# Side-chain replacements in a minibinder against a PRD domain-containing protein

The target was a PRD domain-containing protein from Thermoanaerobacteraceae.

Target sequence: MHAALENAGLSNTLKNTRLVSQLVATIENHIGKHIDRDSIDYLRLVTHLRFAIDRLEKNAPVSNELLASIKKKFKRAYNIAIQVSKVIENTLEKQVPEEEIGYIAIHIQRLINTI

Starting binder sequence: MNEELLAKLYNLYEKIENEIFEKFPGEVAKEVYTAFVEIVESAAKDNKEKLEKAISELEKILKILKEIQ

Structure prediction before any mutation:
Amino acid sequence: MHAALENAGLSNTLKNTRLVSQLVATIENHIGKHIDRDSIDYLRLVTHLRFAIDRLEKNAPVSNELLASIKKKFKRAYNIAIQVSKVIENTLEKQVPEEEIGYIAIHIQRLINTI
Amino acid sequence: MNEELLAKLYNLYEKIENEIFEKFPGEVAKEVYTAFVEIVESAAKDNKEKLEKAISELEKILKILKEIQ
Repeated sequence: MHAALENAGLSNTLKNTRLVSQLVATIENHIGKHIDRDSIDYLRLVTHLRFAIDRLEKNAPVSNELLASIKKKFKRAYNIAIQVSKVIENTLEKQVPEEEIGYIAIHIQRLINTI
Repeated sequence: MNEELLAKLYNLYEKIENEIFEKFPGEVAKEVYTAFVEIVESAAKDNKEKLEKAISELEKILKILKEIQ
């Protein structure tokens, strides 16, 4: 019983770790640059993605006051965030709301600007 | 019920993260951020009462951070 519960928790942790790694690679491919794994921007991106996954898994609503501005001002980053969100949706079998796509786009835009 | 509180927690995370990196220089920001993330992760797993308390404390922290030049 105890070992079975630990294995189930480990399996879910490994799945989400693999998902985050896949999302980072997807972002790298679309922006055409490697993200330095020691950078603060990487840490912020990965942490946001982990919290976004937790929101989706727990059906927690998300709000984003900047969504309209993000869609208008950061069109490339928003389009990349749509592609990132499709990977999330396929893995978790849950829709990613536009408000979440907007937050992902902010992190992508930050990475674009750092280059 | 907890989903609404979790939504508040993660919304505060986004706001406080931005303030930390606007208000503190590089390594200090990273240290403060790392400690802050641990608080958010712990609160996300807490029962309703502890989560409500964490949210209240984080709202106070956000107000303080916004007042720093």

All structures and changes in binding described here were computed, and none was checked by experiment.

## 1. Mutant Y10H/E41V

The double replacement Y10H/E41V was predicted to be strongly deleterious. In the parent sequence, Y10 on binder helix 1 lay against target F51, D54 and R55 and hydrogen-bonded to D54. E41 on helix 2 formed a salt bridge with target R50 and also touched F51. The mutant could not be placed reliably on the target. Either replacement could have broken a polar anchor, and their effects could not be separated.

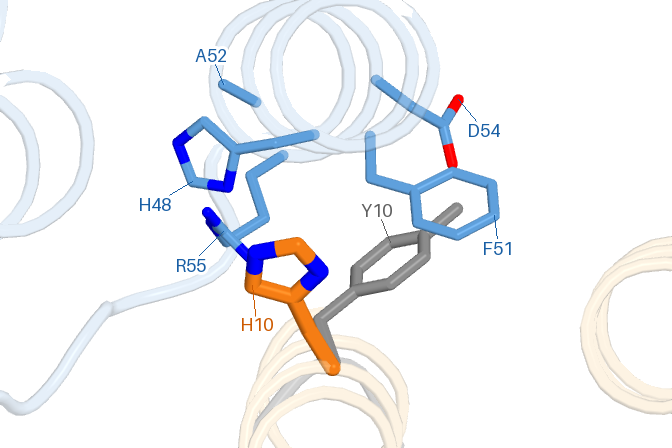
Y10H overlaid on the parent's pose near target H48, F51, A52, D54 and R55, with the old side chain gray, the new one orange and target residues blue. Throughout, dashed lines are the polar contacts of just the one model drawn; the text goes by what most predictions agree on, which may be fewer bonds.

## 2. Mutant F21L

With F21L, the binder was much less likely to bind, by the model. F21 on helix 1 had rested against target I40 and R44, whereas the mutant had no dependable binding geometry. Leucine is also hydrophobic, so the site probably needed the size or flat face of the ring.

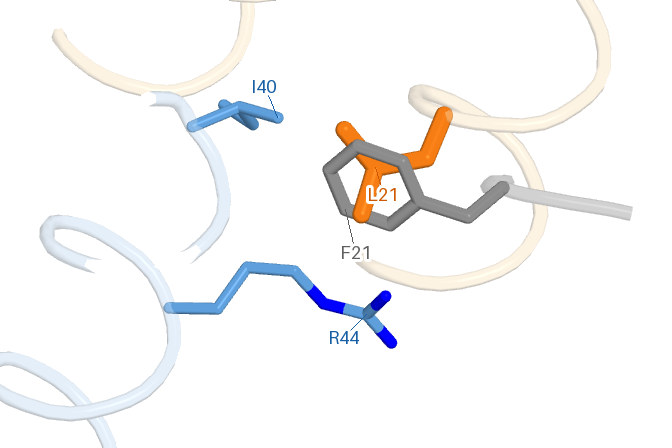
F21L beside target I40 and R44.

## 3. Mutant V32I/K45N

The modelled interaction got stronger with V32I/K45N, which became the parent sequence. Neither of these helix 2 positions had made steady contact with the target. I32 still made none, while N45 grazed target K58. Removing a positive charge near that lysine may have helped, as may isoleucine's greater helix propensity, but neither replacement was tested alone.

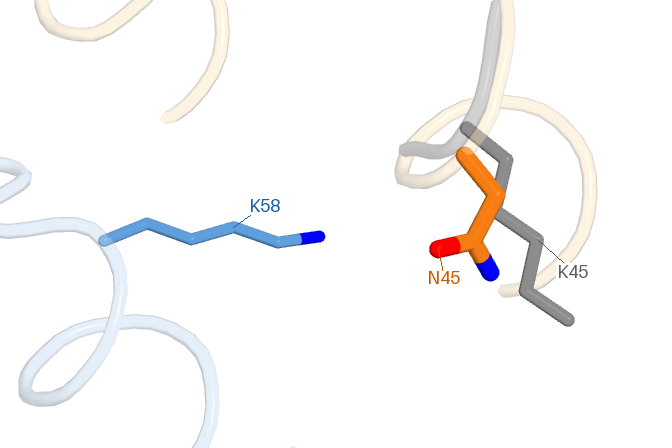
K45N beside target K58.

## 4. Mutant E14K/F21G

E14K/F21G greatly weakened the modelled interaction. E14 on helix 1 had engaged the target through a hydrogen bond to H48, a salt bridge to R55 and contact with Y103. No convincing complex emerged for the mutant. Lysine presumably faced repulsion from R55, while glycine removed the ring covering target I40 and R44; either might have sufficed.

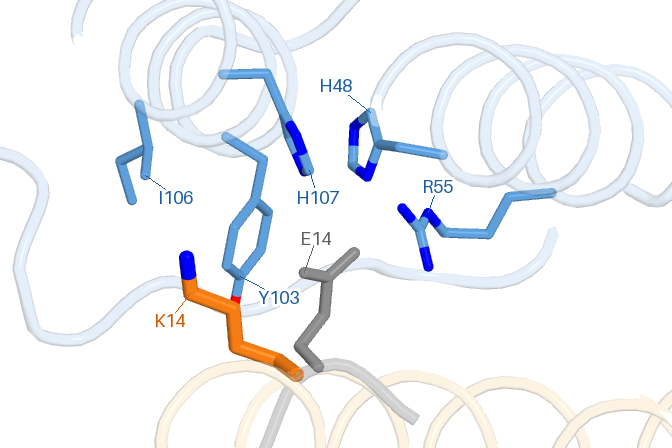
E14K overlaid on the parent's pose near target H48, R55, Y103, I106 and H107.

## 5. Mutant E41Q

E41Q was predicted to be highly deleterious. Glutamine preserved the contact with target F51 but lost the salt bridge to R50. Because glutamine and glutamate are nearly the same size, the result pointed to negative charge as the important property at binder position 41.

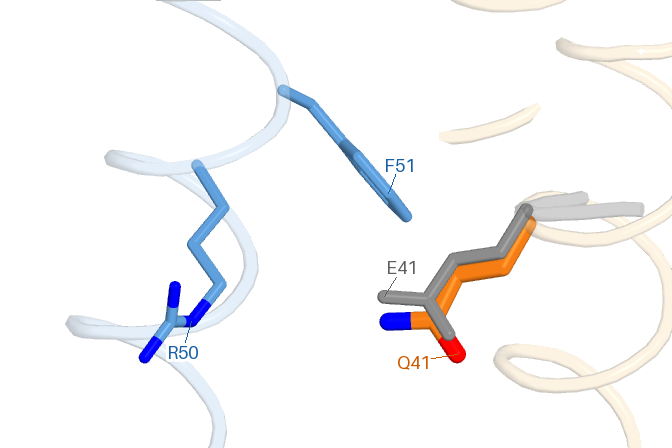
E41Q beside target R50 and F51.

## 6. Mutant E17D

The model rated E17D less likely to bind than the parent sequence. This helix 1 position kept its salt bridge to target R44, although binder E3 lost contact with target N59. Aspartate is one methylene shorter, so maintaining the bridge may have required a less favorable fit.

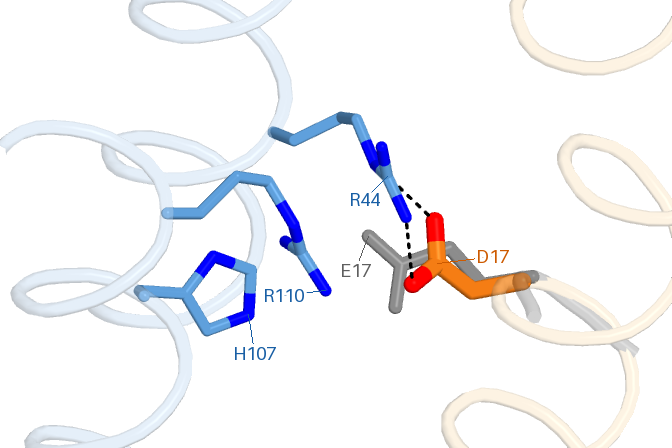
E17D near target R44, H107 and R110.

## 7. Mutant A44P

A44P made the modelled interaction far weaker. The backbone of binder A44, in helix 2, had hydrogen-bonded to target K58, and the mutant yielded no trustworthy complex. Proline lacks an amide hydrogen and restricts the backbone, so it probably distorted the turn of helix that presented this bond.

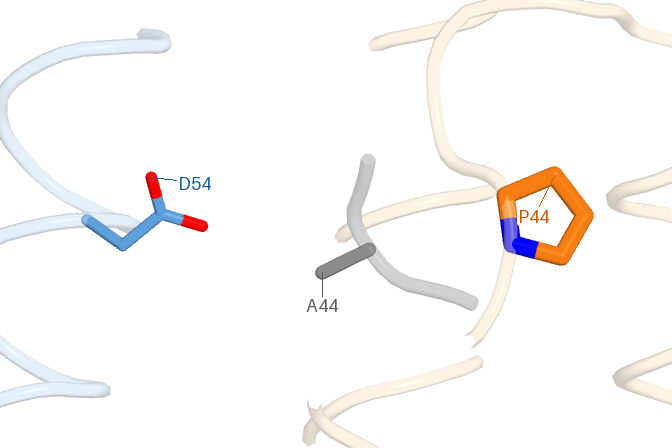
A44P overlaid on the parent's pose near target D54.

## 8. Mutant E57I

E57I was predicted to be beneficial and joined V32I/K45N in the parent sequence. Neither glutamate nor isoleucine at this helix 3 position touched the target steadily, but binder Y33 gained a hydrogen bond to target T47. Direct contacts did not explain the gain; an effect on the binder's own fold was one possibility.

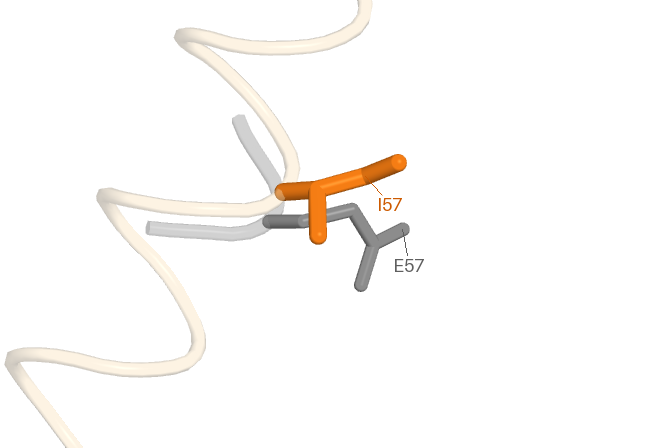
E57I, with no target residue close enough to be drawn.

## 9. Mutant F21K

By the model, F21K left the binder far less likely to bind. The lysine still touched target R44, but it brought a positive charge close to that arginine and lost the contact with I40. Binder Y33 also separated from target T47. Several contacts appeared without compensating: binder E17 leaned against target R44, binder N18 hydrogen-bonded to it, and binder K30 hydrogen-bonded to the backbone of target D38. Given the leucine result, losing the ring probably mattered in addition to any repulsion.

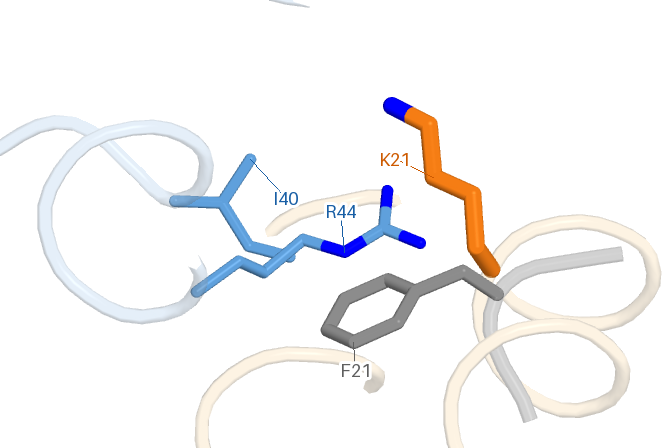
F21K beside target I40 and R44.

## 10. Mutant A7S/Y33K

The modelled interaction weakened sharply with A7S/Y33K. A7 on helix 1 had touched P61 in a target loop, while Y33 on helix 2 had covered target L43, R44 and T47 and hydrogen-bonded to T47. The mutant's placement was uncertain. Exchanging a ring for a positive charge near R44 was a plausible cause, although the more polar serine could have contributed.

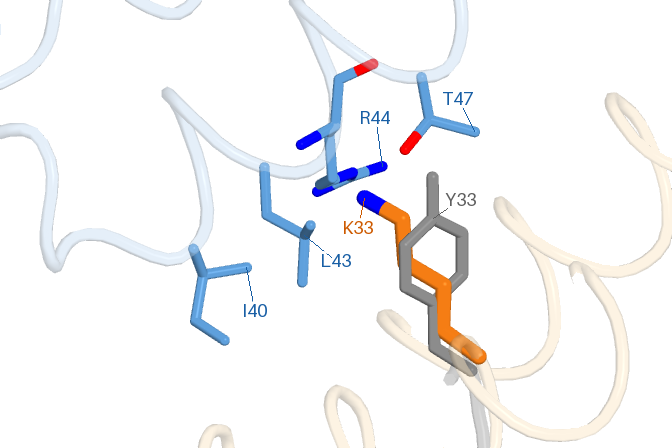
Y33K overlaid on the parent's pose near target I40, L43, R44 and T47.

## 11. Mutant E3F

The prediction for E3F was strongly deleterious. Near the start of helix 1, glutamate had touched target N59; phenylalanine contacted K58 instead, and binder Y33 lost its hydrogen bond to target T47. A bulky hydrophobic ring may have suited this polar edge of the site poorly.

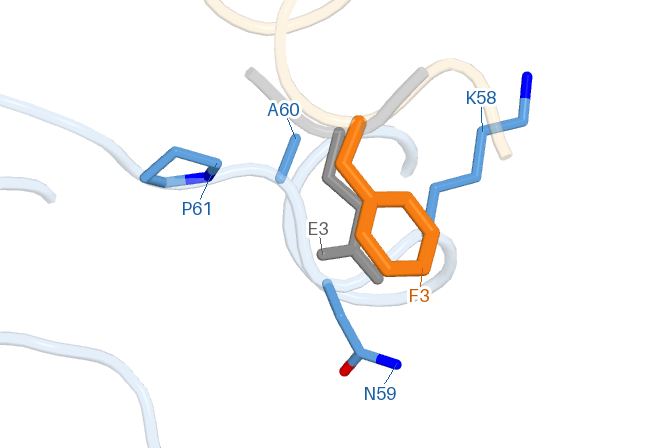
E3F near target K58, N59, A60 and P61.

## 12. Mutant Y10W

Y10W was much less likely to bind, according to the model. Tryptophan still met target F51 and R55 but lost all contact with D54, including the hydrogen bond. Binder L6 and A7 left target K58 and P61, respectively, and binder E3 moved from target N59 to P61, while binder E17 and N18 gained contacts with target R44. The larger ring apparently shifted helix 1 and could not substitute for the tyrosine hydroxyl.

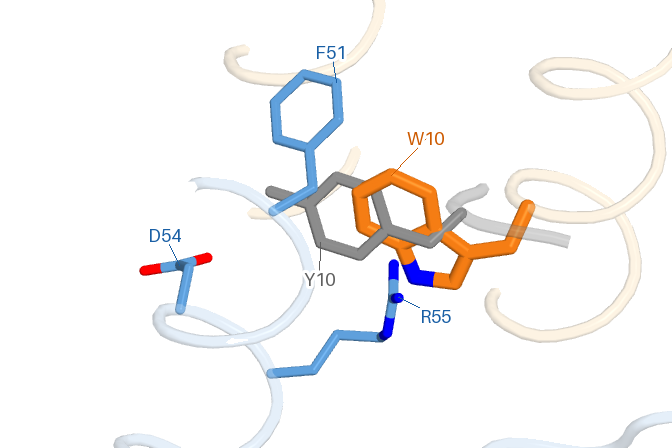
Y10W beside target F51, D54 and R55.

## 13. Mutant E17W

E17W gave a much weaker modelled interaction. Glutamate had paired with target R44, and the mutant adopted no reliable bound arrangement. Tryptophan is bulky and cannot form a salt bridge. Together with E17D, this suggested that the position needed both an acidic group and sufficient reach.

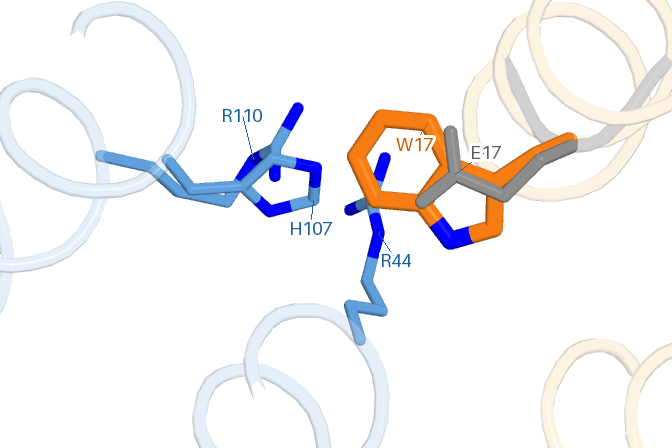
E17W overlaid on the parent's pose near target R44, H107 and R110.

## 14. Mutant L6N

L6N was predicted to be deleterious. Leucine on helix 1 had nestled against target K58 and A60, whereas asparagine made a hydrogen bond to K58. A polar group must give up water to form such a bond, so the gain probably failed to repay the lost nonpolar contact.

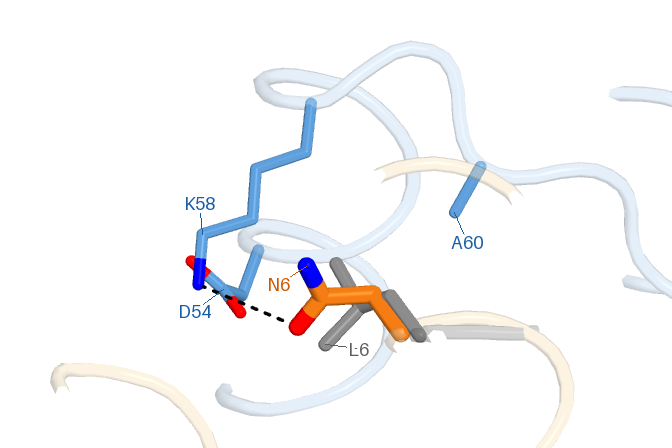
L6N near target D54, K58 and A60.

## 15. Mutant Y33F

Y33F made the binder more likely to bind, by the model, and was added to the parent sequence. Phenylalanine stayed against target L43 and T47 but gave up the hydrogen bond to T47 and the contact with R44. Binder V37 gained contact with target F51. The hydroxyl thus appeared dispensable, and its removal may have let helix 2 settle more closely onto the target.

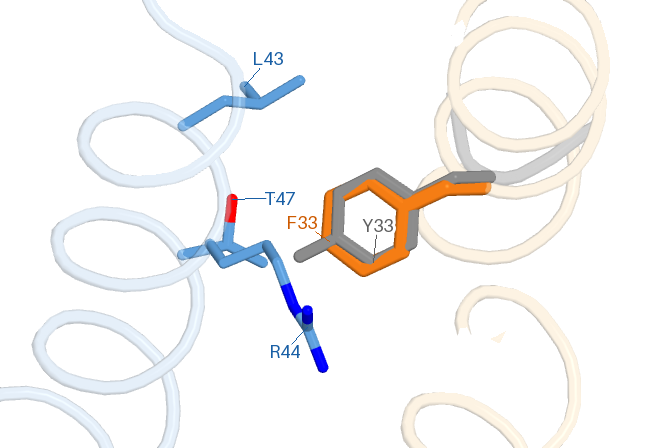
Y33F beside target L43, R44 and T47.

## 16. Mutant E3F in the F33 background

In the updated parent sequence, E3F weakened the modelled interaction, though less severely than before. This time phenylalanine touched target N59, just as glutamate had. The contacts did not explain the loss, but both backgrounds favored glutamate.

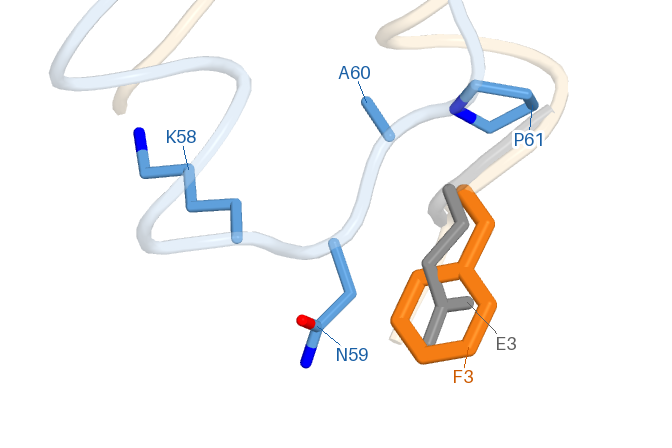
E3F near target K58, N59, A60 and P61.

## The resulting design

The best design carried V32I/Y33F/K45N/E57I. By the model it was far more likely to bind than the starting sequence, and its interface was predicted with confidence.

Final sequence: MNEELLAKLYNLYEKIENEIFEKFPGEVAKEIFTAFVEIVESAANDNKEKLEKAISILEKILKILKEIQ

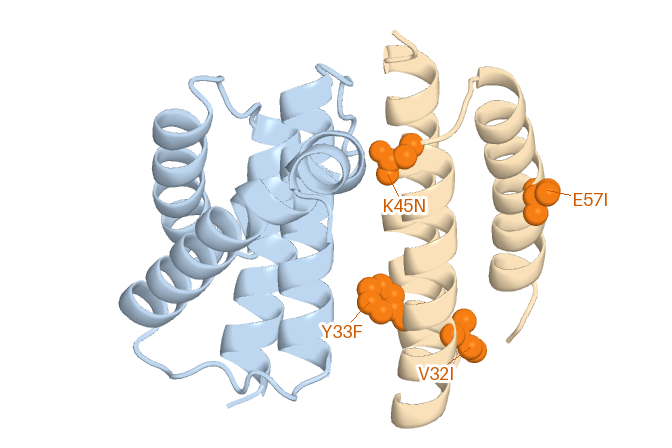
The whole final complex, with the target pale blue, the binder pale orange and the side chains of V32I/Y33F/K45N/E57I as orange spheres.

## What the target wanted from a binder

The predictions favored glutamates facing the target's arginines: binder E41 with R50, E17 with R44, and E14 with R55, although E14 was never replaced alone. They also favored particular aromatic residues: tyrosine at binder position 10, bonded to target D54, and phenylalanine at 21 and 33, against target I40/R44 and L43/T47, respectively. Binder Y10, Y13, V37, V40 and E41 surrounded target F51.

At the edge of the site, target K58 met binder L6 and, in the final model, hydrogen-bonded to binder N45 and the A44 backbone. Isoleucine was favored at binder position 57, away from the interface, and at 32 in combination with N45.

The predictions argued against neutralizing binder E41, shortening E17 or making it aromatic, enlarging Y10, and removing the ring at 21. Proline at 44, asparagine at 6 and phenylalanine at 3 were likewise disfavored.